The target was a DUF2384 domain-containing protein from Emticicia, and the sequence used may represent a single domain of it. Its binding site combined helices with loops, including the tail of the chain, and offered hydrophobic side chains, exposed backbone and a few charges.

Target sequence: MSEVMFLLFNQSVKNQSDLIELARTGIPKNAVVKMAKQLSFSGKELAIIINLSERTLQRYPDNKKLEKTASEKAIQLAKLYERGSEVWGDLERFKGWMRHPNPFLGSKTPLEILDTNFGFEMVLDEIGRIEHGILA

The starting design was a helical minibinder of 81 residues: MIEKIIKDIEKIPRLIRALKAQTAYLARLIREAPNYPPGSGARIRQDQKIIQTDYLIQVFSDLLPFFPERLRRHIRQFLAQ

Computed backbone of the complex, before any changes:
Amino acid sequence: MSEVMFLLFNQSVKNQSDLIELARTGIPKNAVVKMAKQLSFSGKELAIIINLSERTLQRYPDNKKLEKTASEKAIQLAKLYERGSEVWGDLERFKGWMRHPNPFLGSKTPLEILDTNFGFEMVLDEIGRIEHGILA
Amino acid sequence: MIEKIIKDIEKIPRLIRALKAQTAYLARLIREAPNYPPGSGARIRQDQKIIQTDYLIQVFSDLLPFFPERLRRHIRQFLAQ
């Protein structure tokens, strides 16, 4: 279990059922903001990824549970960075890759396409390309 | 844990193999690129493959020195238990 997932939930997440239940229950705003700081996201970038306005997110109380869809996107983001940090072996190296133009993504950065579920899938596929190159 | 050490040991030779494979492929792509007319669809696709392969070489090259260093750190942590 990664430090990123621990920051999001302040506890270990052991399986997919735990993640589903956390999304249904809702992730507290302060946990998501804390995760975003560790991953070096601005408030604007976070808001875009979880599909909330920055103003709405700012107005939430710290302990407010996010809606199911926003909570799901926060969990997806954490899982993506958990996997990428493992493949790169270093969170800071993976953060750099996420912000660098990628010729497999039409010269867009991985970060800038995370505003859609298709973009998440494309980024995970690219992480897999690097991982398979190491494992193959 | 020992699992981290085993994982790092396995990654190092795979990175070297990936670099060798991508370097050989890049050399072939460059050698063959003049066979396609400039501006043709085939040449554009070949040039894109060159850009992508060069990118993969850069990624693997940046990762290669890191895993031996991380392996040494994991061994030190294991021995300190």

At the outset, the binder's second helix lay across the site. Its Q48, I51, Q52, Y55 and L56 gathered around the target's N102–F104 loop, V59 and F60 covered target I130, and L63, F66 and R70 met the target stretch from W88 to R93.

Every structure and binding outcome here came from computation, not measurement. Each variant was built from, and compared with, the working design, meaning the best one up to that point.

## Variant 1: P68K

P68K was predicted to bind far more tightly, and it became the working design. Neither proline nor lysine held a steady contact with the target from this spot in the second helix, so direct contacts did not explain the gain. Proline lacks the backbone NH that helices use for hydrogen bonding, and replacing it may have steadied the segment carrying binder F66 and R70.

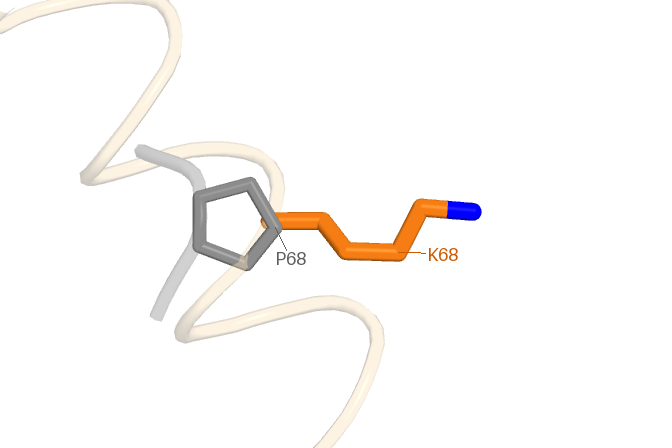
P68K, with no target residue near enough to draw; close-ups show old side chains in gray, new ones in orange and target residues in blue. The close-ups each come from a single predicted structure, whose polar contacts are dashed; only those that persist from model to model count as bonds in the text.

## Variant 2: V59D+R70S

V59D+R70S was predicted to bind much more weakly and was discarded. Binder V59 had rested against target I130, while R70 had hydrogen-bonded to the backbone of target G89. The variant could not be placed reliably on the target, leaving no new contacts to read. Putting a charged aspartate against a hydrophobic isoleucine was a plausible cost, although the two mutations were not separated.

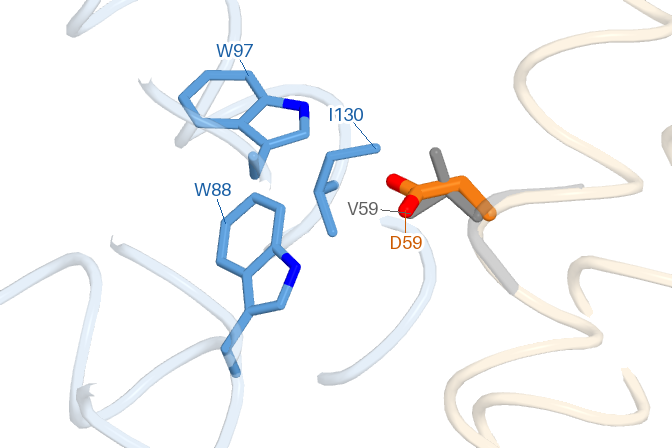
V59D near target W88, W97 and I130, with the variant overlaid on the earlier design's pose.

## Variant 3: R14Y+L63I

With R14Y+L63I, predicted binding was weaker, so the working design stood. In the first helix, R14 had lain against target I134 and L135 and hydrogen-bonded to the L135 backbone. Tyrosine instead met E131 and H132 and bonded to the backbone of I130 and E131. Binder K11 and L15 also lost touch with I134.

At binder position 63, isoleucine kept leucine's contact with target W88. The looser hold on the target's tail may have mattered, but so may isoleucine's branched shape, which suits helices less well.

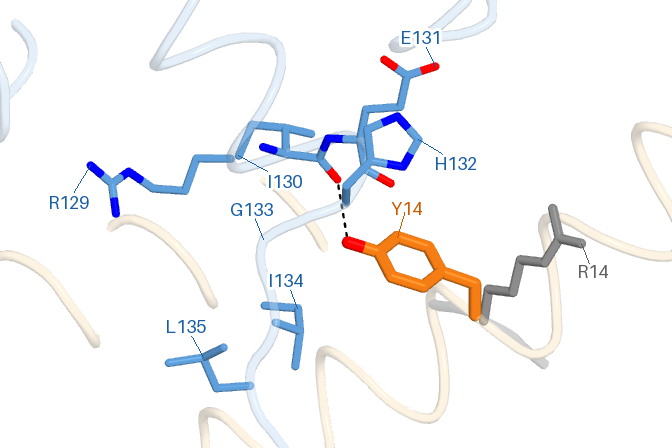
R14Y beside the target stretch from R129 to L135.

## Variant 4: Q52F+V59W

Q52F+V59W was set aside after a prediction of far weaker binding. Binder Q52 had sat against target P103 and F104, and V59 against I130, but the variant yielded no trustworthy arrangement of the complex. Both replacements were larger aromatic residues on the contact face of the second helix, so crowding at either position was a reasonable suspicion.

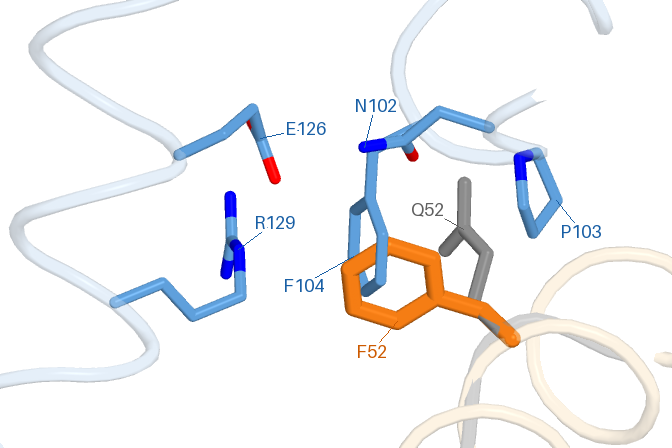
Q52F near target N102, P103, F104, E126 and R129, with the variant superimposed on the earlier design's pose.

## Variant 5: Q22N+L63F

Q22N+L63F was predicted to bind more tightly and took over as the working design. Where binder L63 had touched only target W88, phenylalanine also reached V87, I130 and I134, a hydrophobic group well suited to its ring. Binder Q52 gained a hydrogen bond to the P103 backbone.

Position 22, in the first helix, had no lasting target contact before or after. The wider reach of F63 was a tempting explanation, but the gain belonged to the pair.

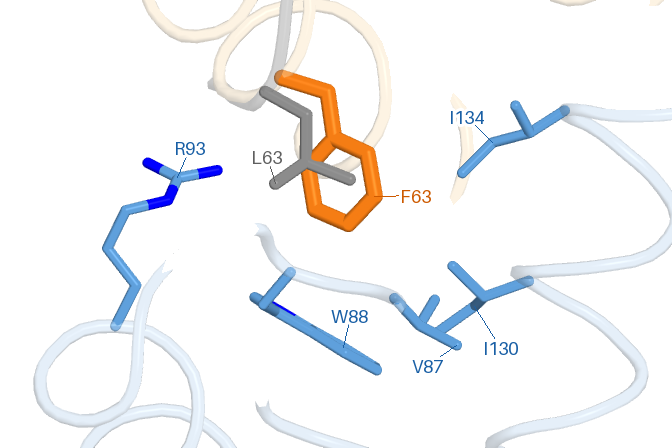
L63F among target V87, W88, R93, I130 and I134.

## Variant 6: F63L+P65A

F63L+P65A gave tighter predicted binding, and both mutations were carried forward. Restoring leucine narrowed the contacts of binder position 63 to target W88 again, and neither P65 nor A65 engaged the target consistently. Elsewhere, binder K11 gained a hydrogen bond to the backbone of target E86, Y25 met L135, and R70 settled against G89.

Exchanging proline for helix-friendly alanine may have improved how the second helix sat, though that mutation was not tested alone. Evidently, the extra contacts of F63 were not essential.

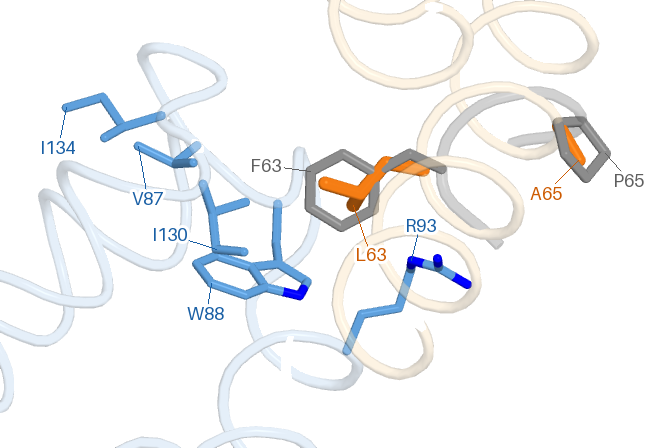
F63L and P65A, shown with target V87, W88, R93, I130 and I134.

## Variant 7: A18E+F66L

A18E+F66L was predicted to bind much more weakly and went no further. The ring of binder F66 had spread across target G89, D90 and R93, whereas leucine reached only R93. In the first helix, A18 had grazed target G133, and glutamate pressed against it. Binder K11 and D62 lost hydrogen bonds to target E86 and R93, respectively, and Y25 left L135.

A flat ring can lie close over a glycine-containing loop, so losing it may have hurt. Placing a charge beside G133 could also have contributed.

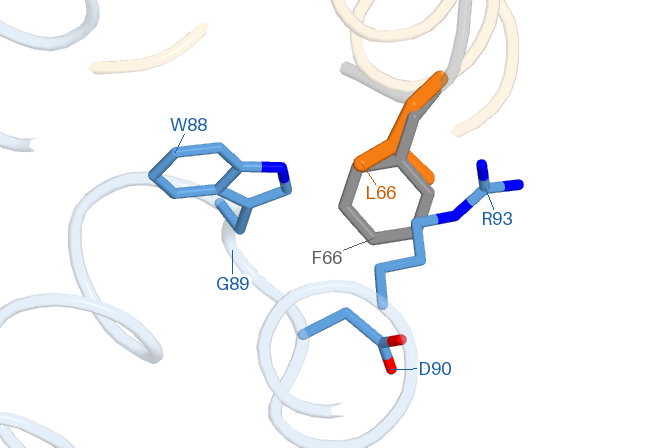
F66L next to target W88, G89, D90 and R93.

## Variant 8: Q52E+R73E

Q52E+R73E left predicted binding about the same and was not adopted. Glutamate at binder position 52 stayed against target P103 and F104 but lost the hydrogen bond to the P103 backbone, as expected without glutamine's amide donor. Position 73 had no steady target contact with either charge, while binder N22 picked up L135. The result suggested that fit at position 52 mattered more than its hydrogen bond.

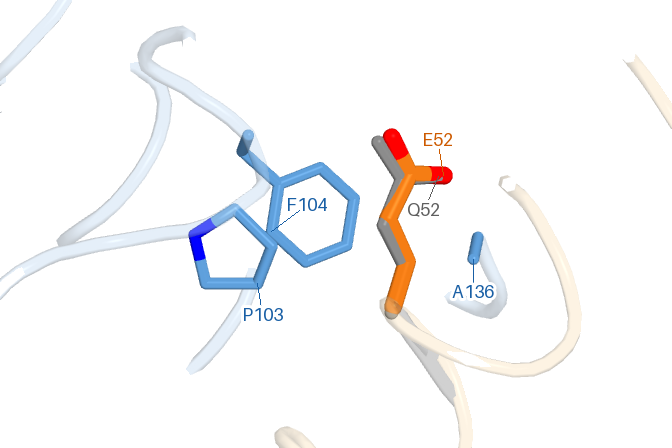
Q52E with target P103, F104 and A136.

## Variant 9: L63R

On its own, L63R was predicted to bind far more weakly, and leucine stayed. The binder adopted a different pose, in which position 63 no longer touched target W88. Arginine instead formed a salt bridge with target D90 and lay against the similarly charged R93. The salt bridge apparently could not repay the lost hydrophobic contact and the nearby repulsion.

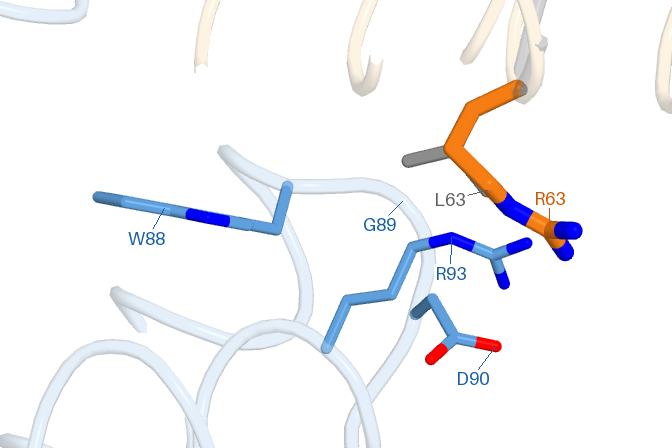
L63R near target W88, G89, D90 and R93, with the old binder overlaid on the new pose.

## Variant 10: K68L

K68L made little difference to predicted binding, so lysine was retained. Neither side chain made regular contact with the target. Since a hydrophobic residue served about as well as a charged one, the earlier gain at binder position 68 probably came from removing proline rather than adding a positive charge.

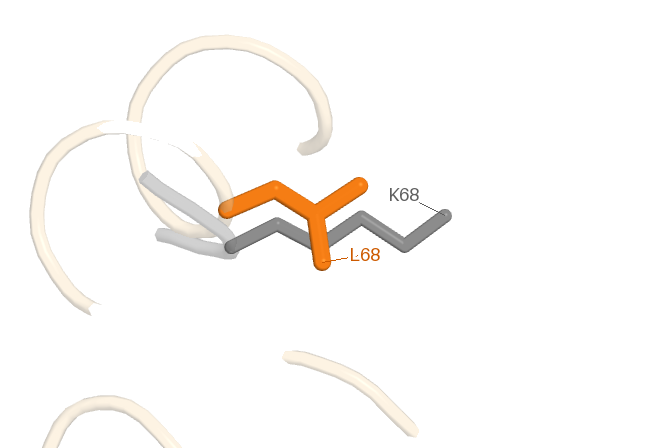
K68L, with no target residue close enough to appear.

## Variant 11: F60S+F67L

F60S+F67L was predicted to bind more weakly and was dropped. Binder F60 had covered target I130 and G133, but serine only brushed G133. F67 had leaned on target W88 and G89, and leucine held neither.

Binder L56 moved from target F104 to I130, A18 and N22 gained contacts with G133, and the hydrogen bonds from K11 and D62 disappeared. The rearrangement seemingly failed to replace the surface covered by the rings, though their separate contributions remained unknown.

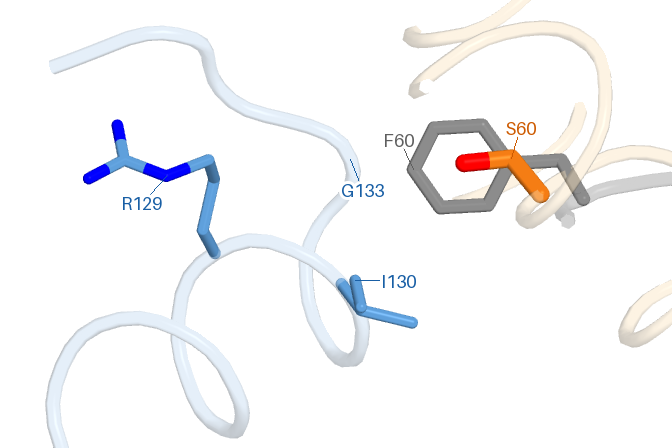
F60S beside target R129, I130 and G133.

## Variant 12: R70N

Predicted binding was essentially unchanged by R70N, which was not kept. Binder R70 had touched target G89 and hydrogen-bonded to its backbone, while the shorter asparagine made no persistent contact. That interaction therefore looked dispensable, making V59D the likelier source of the loss in V59D+R70S.

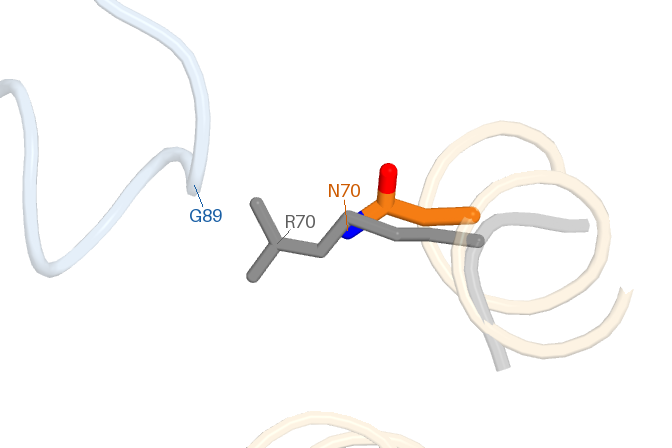
R70N and target G89.

## Variant 13: Y25H

Y25H was predicted to bind about as tightly, and the working design kept its tyrosine. From the first helix, both residues lay against target L135. The smaller, more polar histidine ring appeared sufficient for this contact with the target's tail.

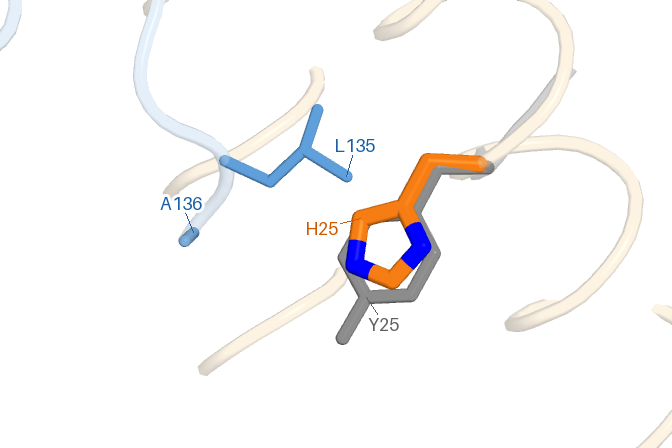
Y25H alongside target L135 and A136.

## Variant 14: Y55D+F60L

For Y55D+F60L, the prediction was much weaker binding, and neither mutation was retained. Binder Y55 had hydrogen-bonded to target W97 and N102 while nestling against N102, P103 and F104. Aspartate kept only the P103 contact. Leucine at binder position 60 held on to target I130 but lost G133.

New contacts from binder A18, N22 and L56 did not compensate. Replacing a large ring with a short, charged group in partly hydrophobic surroundings seemed the harsher change, but F60L may have shared the cost.

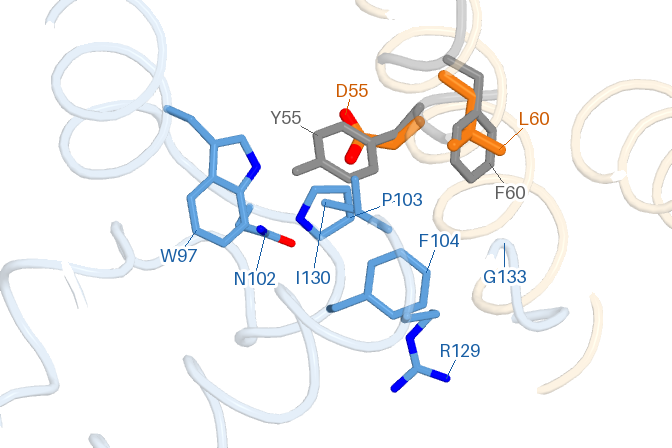
Y55D and F60L with target W97, N102, P103, F104, I130 and G133.

## Variant 15: N22Y+Q52W

N22Y+Q52W was predicted to bind far more weakly, leaving the working design in place. Binder N22 had only skimmed target G133 and L135, whereas tyrosine lay against both and bonded to the I130 backbone. Tryptophan at binder position 52 lost the P103 hydrogen bond but extended its reach to target N102, I130 and L135.

The pose shifted, bringing a salt bridge between binder R14 and target E131, among other contacts. However, Y55 lost its hydrogen bonds to W97 and N102, and K11 its bond to E86. The added bulk may have pushed the binder out of a better overall fit.

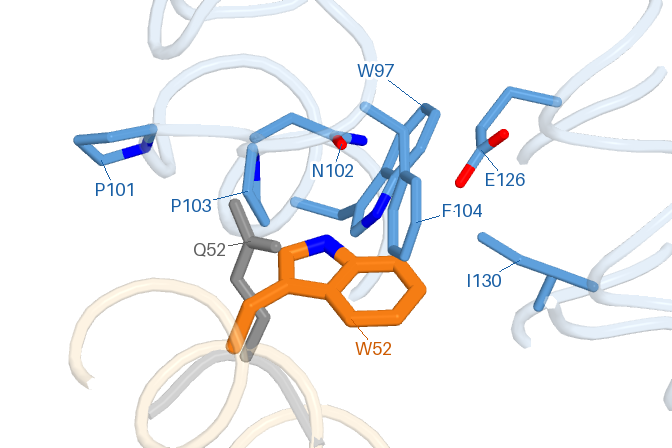
Q52W near target W97, N102, P103, F104 and I130, with the old binder superimposed on the new pose.

## Variant 16: I51A+Y55F

I51A+Y55F was predicted to bind about equally well and was not taken forward. Alanine retained only a trace of binder I51's contact with target P103. Phenylalanine, lacking a hydroxyl, gave up Y55's hydrogen bonds but stayed against target N102, P103 and F104 and added H100. Binder L56 gained target A136, while Y25 lost L135. Alongside Y55D+F60L, this suggested that the ring mattered more than the hydroxyl.

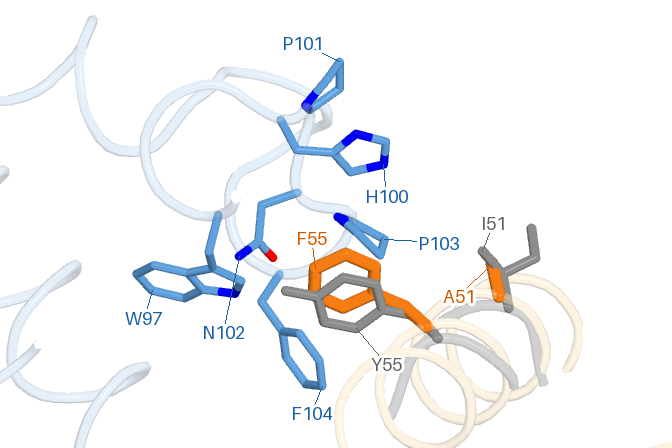
Y55F and I51A with target W97 and the stretch from H100 to F104.

## What this target wants

The best design overall came from variant 6 and differed from the start by Q22N+P65A+P68K. It was predicted to bind far more tightly than the starting design, with a confidently modelled interface.

Final sequence: MIEKIIKDIEKIPRLIRALKANTAYLARLIREAPNYPPGSGARIRQDQKIIQTDYLIQVFSDLLAFFKERLRRHIRQFLAQ

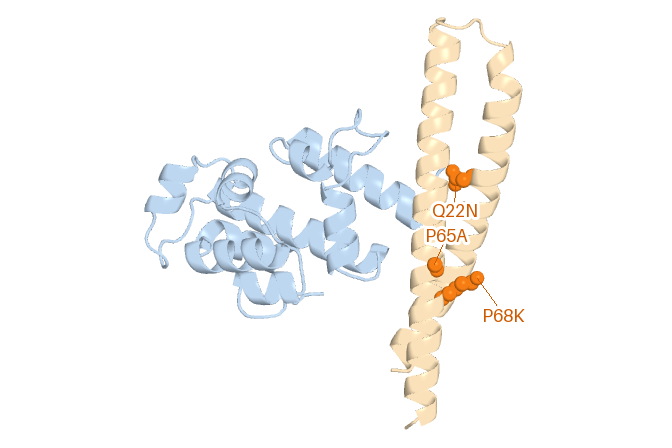
The whole final complex, with the target in pale blue, the binder in pale orange and side chains that differ from the start as orange spheres.

The predictions favored a largely hydrophobic face on the binder's second helix, with no proline at 68 and perhaps none at 65. That face had an aromatic ring at 55 against the target's N102–F104 loop, L56 against F104 and R129, a compact valine at 59 against I130, and leucine or possibly phenylalanine at 63 against W88. Phenylalanines at 60, 66 and 67 covered target I130 and G133 and the W88–R93 region, although evidence for each came from paired mutations.

From the first helix, K7 formed a salt bridge with target E86, K11 bonded to its backbone, and a ring at 25 met L135. The side-chain hydrogen bonds from binder positions 52, 55 and 70 each appeared expendable.

The predictions argued against arginine at binder position 63 and, less directly, against aspartate at 55 or 59, bulky aromatics at 52 or 59, and smaller replacements for those phenylalanines. They favored a well-formed helix with closely fitting side chains over simply adding contacts.